The binder covers a surface of the target, a DUF4440 domain-containing protein from Hyphomonadaceae, where proline-containing loops meet helices and strands. Aromatic and aliphatic side chains share this surface with several charged ones. The binder is a nanobody, numbered sequentially along its chain. All structures and binding effects described here come from computation, and none has been measured.

Target: MPDFSDIWDIEKQLWTGPAEEYDRLMAPHCVMVFPLPAGILKREKIIETVKLAPRWDHVEFDSETAVQSGEGTVTLAYVGRCLKDHDTYEAYCSSTYVKSDKGWQIVQHQQTPA

Starting nanobody: QVQLVESGGGLVQAGASLRLSCAASGSIDYSRLLSVGWYRQAPGKQRELVAAIDKGMMLINYADSVKGRFTISRDRAKNMVYLQMNSLKPEDTAVYYCNFQFLKSRRTYDSWGQGTQVTVSS

A model of the two together, with the target as the first chain:
Amino acid sequence: MPDFSDIWDIEKQLWTGPAEEYDRLMAPHCVMVFPLPAGILKREKIIETVKLAPRWDHVEFDSETAVQSGEGTVTLAYVGRCLKDHDTYEAYCSSTYVKSDKGWQIVQHQQTPA
Amino acid sequence: QVQLVESGGGLVQAGASLRLSCAASGSIDYSRLLSVGWYRQAPGKQRELVAAIDKGMMLINYADSVKGRFTISRDRAKNMVYLQMNSLKPEDTAVYYCNFQFLKSRRTYDSWGQGTQVTVSS
Repeated sequence: MPDFSDIWDIEKQLWTGPAEEYDRLMAPHCVMVFPLPAGILKREKIIETVKLAPRWDHVEFDSETAVQSGEGTVTLAYVGRCLKDHDTYEAYCSSTYVKSDKGWQIVQHQQTPA
Repeated sequence: QVQLVESGGGLVQAGASLRLSCAASGSIDYSRLLSVGWYRQAPGKQRELVAAIDKGMMLINYADSVKGRFTISRDRAKNMVYLQMNSLKPEDTAVYYCNFQFLKSRRTYDSWGQGTQVTVSS
């Protein structure tokens, strides 16, 4: 039975962690899709914007689904619920991970605000 | 309705600093607020993003032309958004607009201020 707990742990780290986590955990050719005005960001821009931003204190996932495609590709889908001070955010999310000699690395993420 | 009023613009020499302020008033539904930001428009050019604070992964995004010189910040308690502009250049001359973007009925809706003029002389 496949165990995707490592990948789910990485996903949480990307919501709450600093830019150094993104540098390690992102594949060289990663794209992420955010609501406007951020829009579509690639690896370099993702790291730059995370360096400048406060990070969510807490994130909870709901409705978790993981689908493996071939030997080294996993797509996650979930509802993310985030908290920082009095700010909250809820979004339907997807992320795609590929396995490399460095472990699982994210290649795709998308958010649709709820 | 949200009303946005910008202030702090003016005429300055190259190399100077300005701080723009955006006062938000009215009914502000922070649970639906996705983004606050500053845009600018020079004559004959399209409006462009200067800086934004996005709710997603708590992103702060700056236009490449202003990185390291401009800083966006927010005071939620005072309903204020600021743009600190340092090392101003003549190419920063534009009308600067404050923007709040909300999620409403599965669409995004923008509220805009009237703008404040920034003119940078060489």

Each variant is made from the template, meaning the best design so far, and compared with it. Mutations are always in the nanobody.

What does G to F at position 56, in CDR2, do?

Prediction: Computed binding goes down. Glycine has no side chain, so a phenyl ring may be hard to accommodate. This is only an inference, since neither the variant nor the starting design docks reliably.

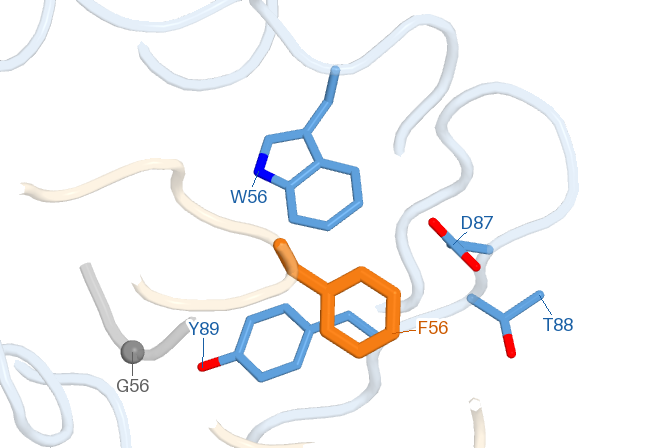
G to F at position 56 near target W56, D87, T88 and Y89, with the old binder laid onto the new pose (old side chain gray, new orange, target residues blue). These views use one predicted model apiece and draw its polar contacts as dashes; the text goes by what most predictions agree on, which may be fewer bonds.

What about K to T at position 55, also in CDR2?

Prediction: The mutation is predicted to weaken binding. Threonine gives up lysine's reach and positive charge, though the poses are too uncertain to show which matters.

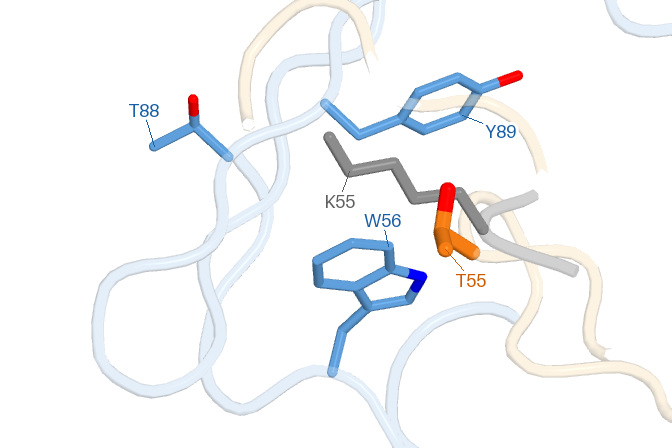
K to T at position 55, with target W56, T88 and Y89.

How does L to V at position 34, in CDR1, fare?

Prediction: Computed binding goes down. Valine is still hydrophobic, but it is shorter and branches nearer the backbone. No dependable contacts are available to explain the loss.

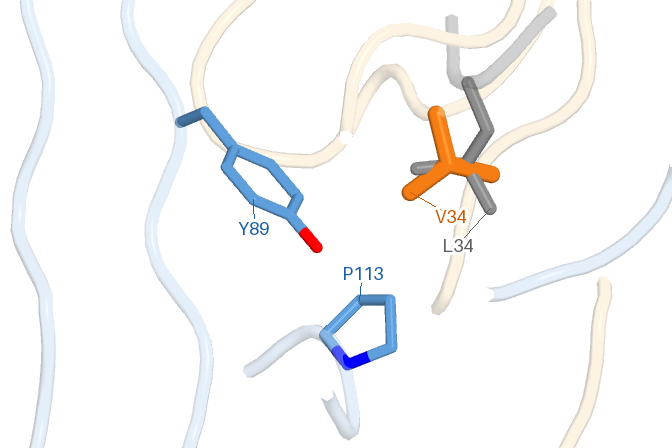
L to V at position 34, with target Y89 and P113.

What happens with M to Y at position 58, in CDR2?

Prediction: Computed binding stays about level. An aromatic ring in place of a flexible chain leaves the docking unresolved, and the template keeps methionine.

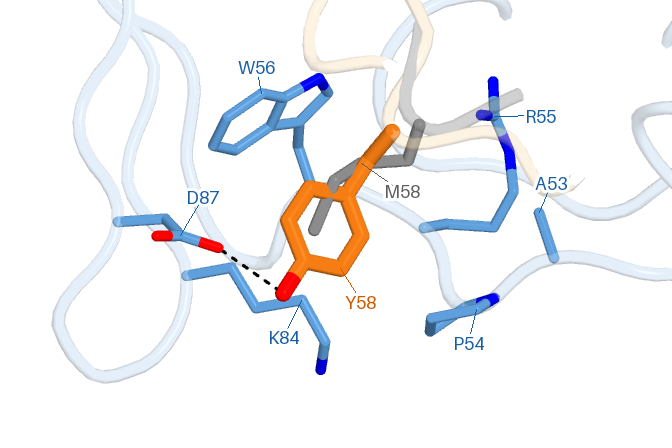
M to Y at position 58, with target A53 to W56, K84 and D87.

What follows from L to E at position 34?

Prediction: This is predicted to weaken binding. A charged group would be costly to bury in a nonpolar spot, but the uncertain pose cannot confirm that reason.

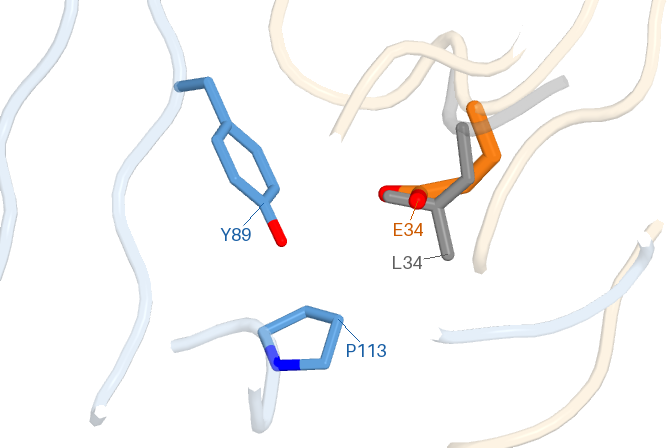
L to E at position 34, with target Y89 and P113.

And M to Q at position 58?

Prediction: Computed binding goes down. Glutamine is similar in length but ends in a polar amide, which may suit the site less well. The nanobody's placement remains in doubt.

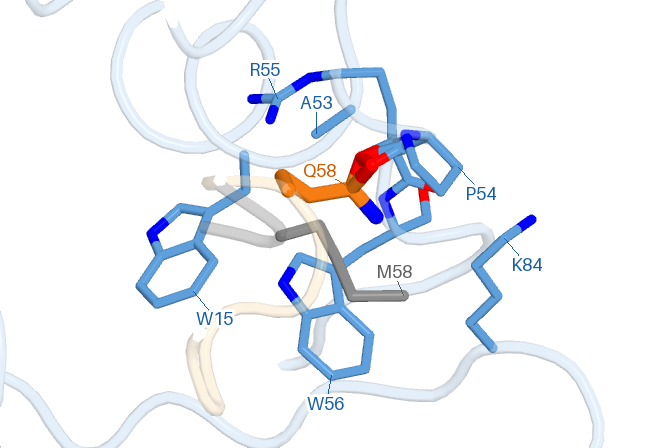
M to Q at position 58, with target W15, A53 to W56 and K84.

How does L to I at position 34 compare?

Prediction: Binding is predicted to weaken. Isoleucine matches leucine in size and hydrophobicity, so shape seems to matter here, although no reliable pose shows how. The starting design is still the template.

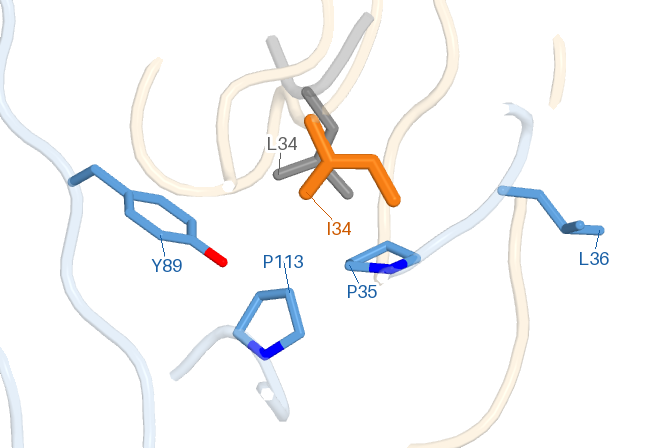
L to I at position 34, with target P35, L36, Y89 and P113.

What does G to A at position 56 do?

Prediction: Computed binding goes up. A credible pose emerges, with the new methyl group resting against the target's F34. A small side chain may fill space that cannot take a phenyl ring. This variant becomes the template.

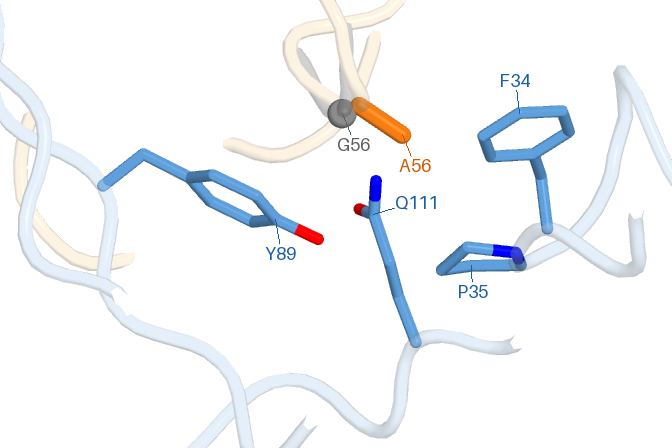
G to A at position 56, with target F34, P35, Y89 and Q111.

What about L to W at position 34 together with M to A at position 58?

Prediction: The pair is predicted to weaken binding. In the template, L34 lies against the target's Y89 and P113, and M58 against its P54, R55, W56 and K84. The variant has no settled pose. Added bulk at one site or lost contact at the other could be responsible.

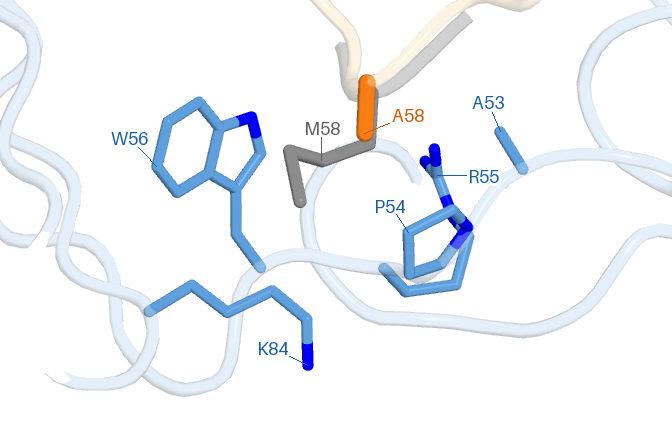
M to A at position 58, with target A53 to W56 and K84.

How do L to Q at position 59 and I to K at position 60, both in CDR2, fare?

Prediction: Computed binding goes down. The template's L59 contacts the target's F34 and T49, while I60 contacts its L52 and A53. Polar replacements probably suit this largely nonpolar patch poorly, and the docking becomes unreliable.

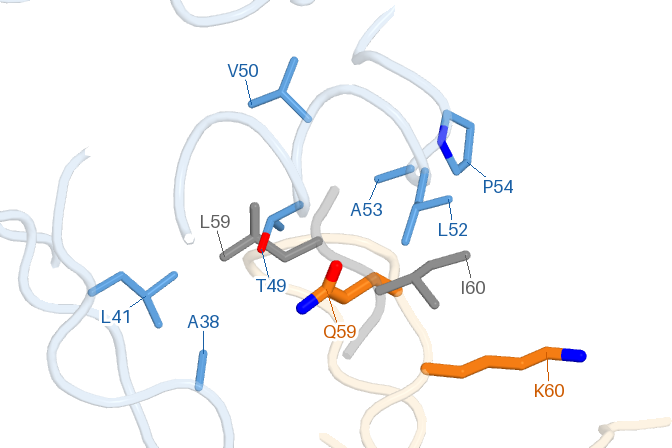
L to Q at position 59 and I to K at position 60, with target L41, T49, V50, L52 and A53.

What happens with I to F at position 60 and N to G at position 61?

Prediction: Together they are predicted to weaken binding, and the pose becomes uncertain. Phenylalanine may fit the target's L52 and A53 less well than isoleucine does. Glycine may loosen CDR2 where N61 grazes the target's A38, K45 and T49. The two effects cannot be separated.

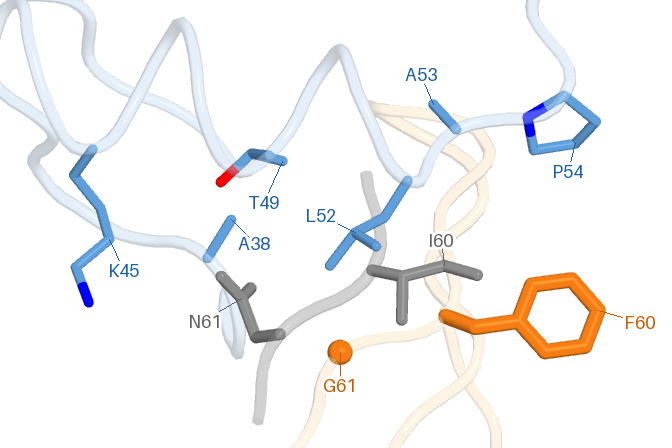
I to F at position 60 and N to G at position 61, with target A38, K45, T49, L52 and A53.

What follows from M to P at position 58?

Prediction: Computed binding goes up sharply. Proline keeps contact with the target's P54, R55 and W56, and trades K84 for A53. Nearby, the nanobody's L59 reaches target V50, N61 settles against target T49, and I60 forms a backbone-to-backbone hydrogen bond with that threonine.

Two contacts are lost: the nanobody's D54 no longer hydrogen bonds to the backbone of target A38, and its M57 leaves target Y22. Proline's ring restricts the backbone and may hold CDR2 in a shape that fits. This variant is the new template.

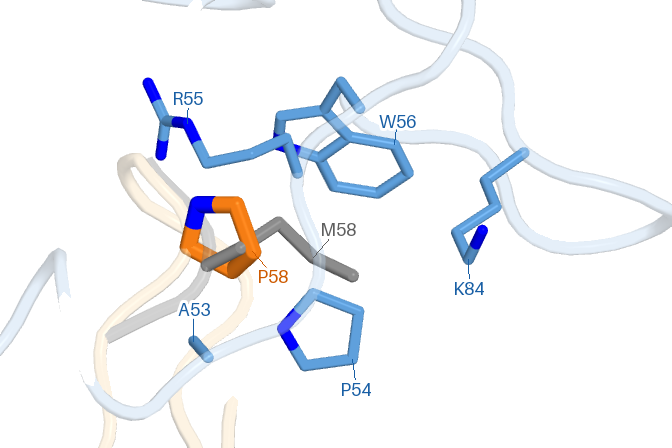
M to P at position 58, with target A53 to W56 and K84.

How do P to E at position 58 and I to H at position 60 compare?

Prediction: Computed binding goes down steeply, and no trustworthy pose remains. Both mutations put polar groups where nonpolar ones meet the target's L52 to W56 stretch. Either could also disturb the backbone hydrogen bond to target T49.

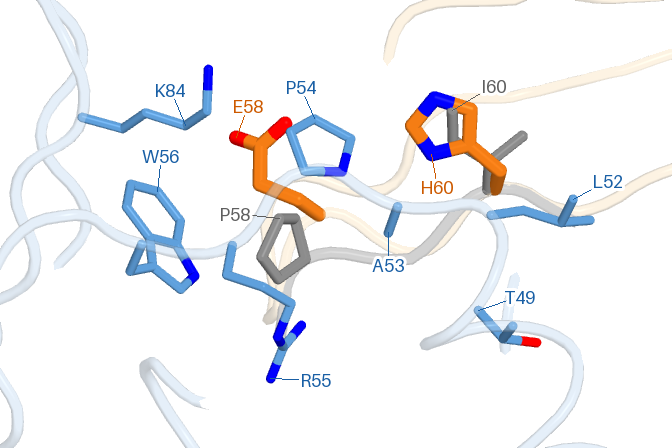
P to E at position 58 and I to H at position 60, with target T49 and L52 to W56.

What does S to P at position 35, in CDR1, do?

Prediction: It is predicted to weaken binding greatly, leaving the docking in doubt. Serine only brushes the target's P37, so that contact hardly explains the loss. Proline lacks a backbone amide hydrogen and may distort the nanobody's own structure here.

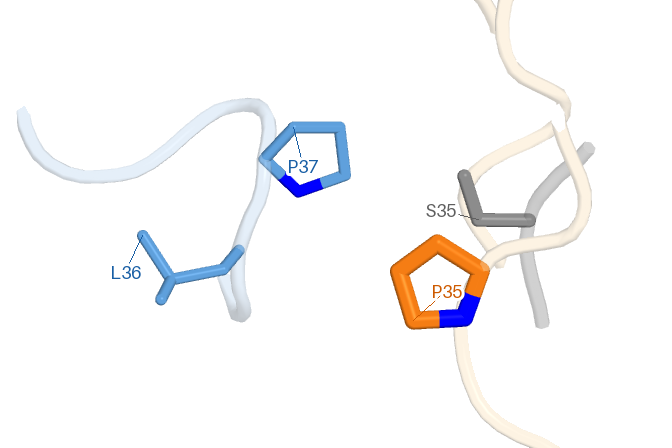
S to P at position 35, with target L36 and P37.

What about K to L at position 55?

Prediction: Computed binding goes down by a wide margin, with no reliable pose. In the template, lysine lies along the target's W56 and Y89 and hydrogen bonds to the backbone of its T88. Leucine has no polar tip, and threonine is much shorter, so this site seems to need both length and a hydrogen bond donor.

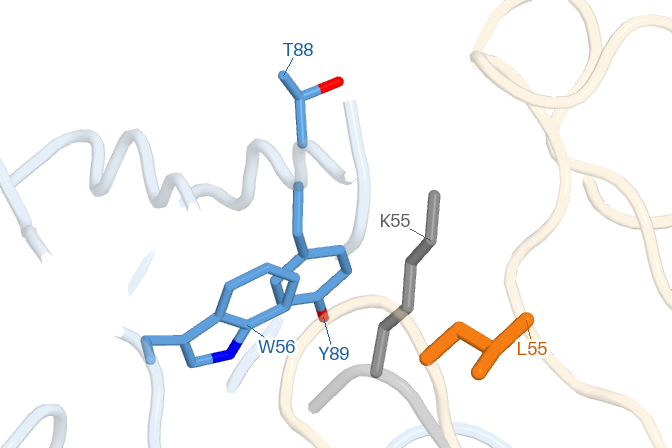
K to L at position 55, with target W56, T88 and Y89 and the variant laid onto the earlier design's pose.

How do D to T at position 54, in CDR2, and Q to R at position 101, in CDR3, fare?

Prediction: The pair is predicted to strengthen binding. Where aspartate presses on the target's P37, threonine lightly touches P35 through A38. Arginine grazes target L36, as glutamine does, and also P37.

Elsewhere, the nanobody's A52 meets target P37, and A56 gains a backbone hydrogen bond to target W56. N61 contacts target A38 but loses its hydrogen bond to K45. Removing a charge beside this nonpolar loop may help, but neither mutation can be credited alone. Both join the template.

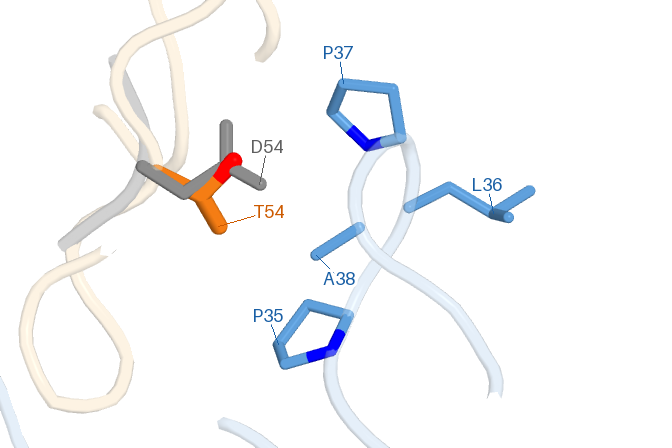
D to T at position 54, with target P35, L36, P37 and A38.

What happens with P to G at position 58?

Prediction: Computed binding goes down heavily. Glycine makes only faint contact with the target's A53, P54 and W56. The hydrogen bonds from A56 to target W56 and from I60 to target T49 disappear, as does L59's contact with target V50. Lost packing and added flexibility probably unsettle the neighbors.

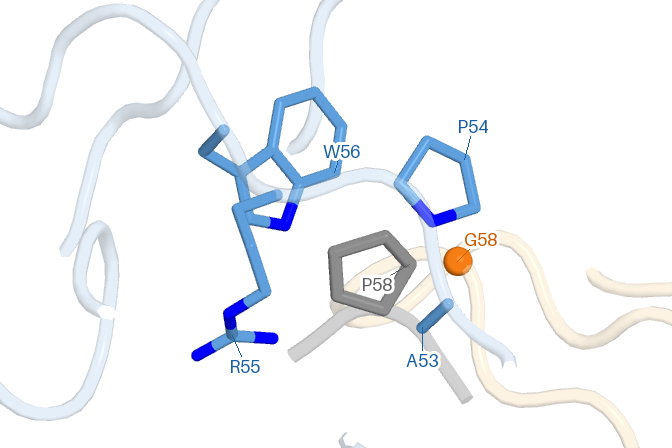
P to G at position 58, with target A53 to W56.

What follows from A to G at position 56 together with P to M at position 58?

Prediction: Computed binding is about unchanged, and the template stays. Glycine loses contact with the target's F34 but keeps the backbone hydrogen bond to its W56, while methionine lies against target P54 and W56. The nanobody's T54 sits more firmly on target P35 and A38, while R32, L34 and K67 lose contacts with target A114, Y89 and E48, respectively.

Both starting residues are back at no clear cost, which suggests that the value of A56 and P58 depends on the surrounding sequence, now including T54 and R101.

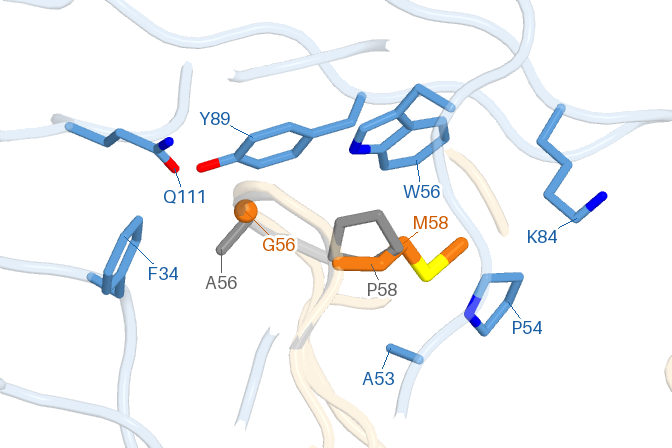
P to M at position 58 and A to G at position 56, with target F34, P54, W56 and Y89.

The best design overall carries T54, A56, P58 and R101. It has a confidently modelled interface and is predicted to bind far better than the start.

Final nanobody: QVQLVESGGGLVQAGASLRLSCAASGSIDYSRLLSVGWYRQAPGKQRELVAAITKAMPLINYADSVKGRFTISRDRAKNMVYLQMNSLKPEDTAVYYCNFRFLKSRRTYDSWGQGTQVTVSS

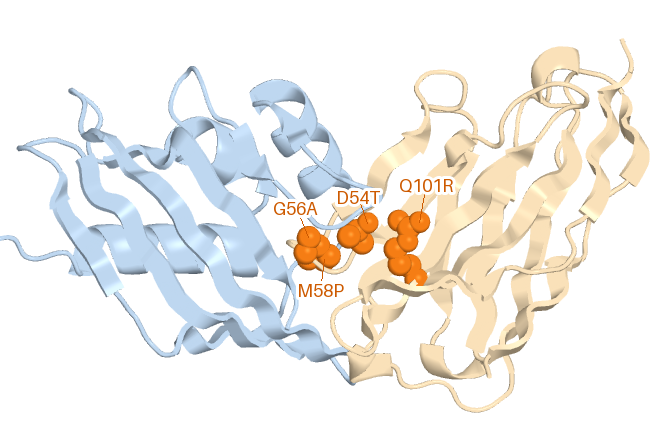
The whole final complex, with the target pale blue, the binder pale orange and side chains that differ from the start as orange spheres.

The predictions favor an interface carried by CDR2. They prefer lysine at position 55, reaching past the target's W56 and Y89 to the backbone of T88, and a small residue at 56, beside target F34. Position 58 does well with proline against the target's A53 to W56 loop, though methionine serves alongside G56, T54 and R101. The nanobody's M57, never varied, contacts target L14, W15, F34 and H109, while aliphatic L59 and I60 extend the interface along the helix from target T49 to L52.

Around this core, the models favor L34 against target Y89 and P113, and T54 paired with R101 beside target P37. Untested framework residues add salt bridges: D64 with target K45, K67 with target E48, and R74 and R76 with target D87.

The predictions argue against replacing the nanobody's L34 or K55, and against proline at 35, phenylalanine at 56, and glycine or glutamine at 58. Polar residues at 59 and 60 also look unfavorable, though they are seen only in paired mutations.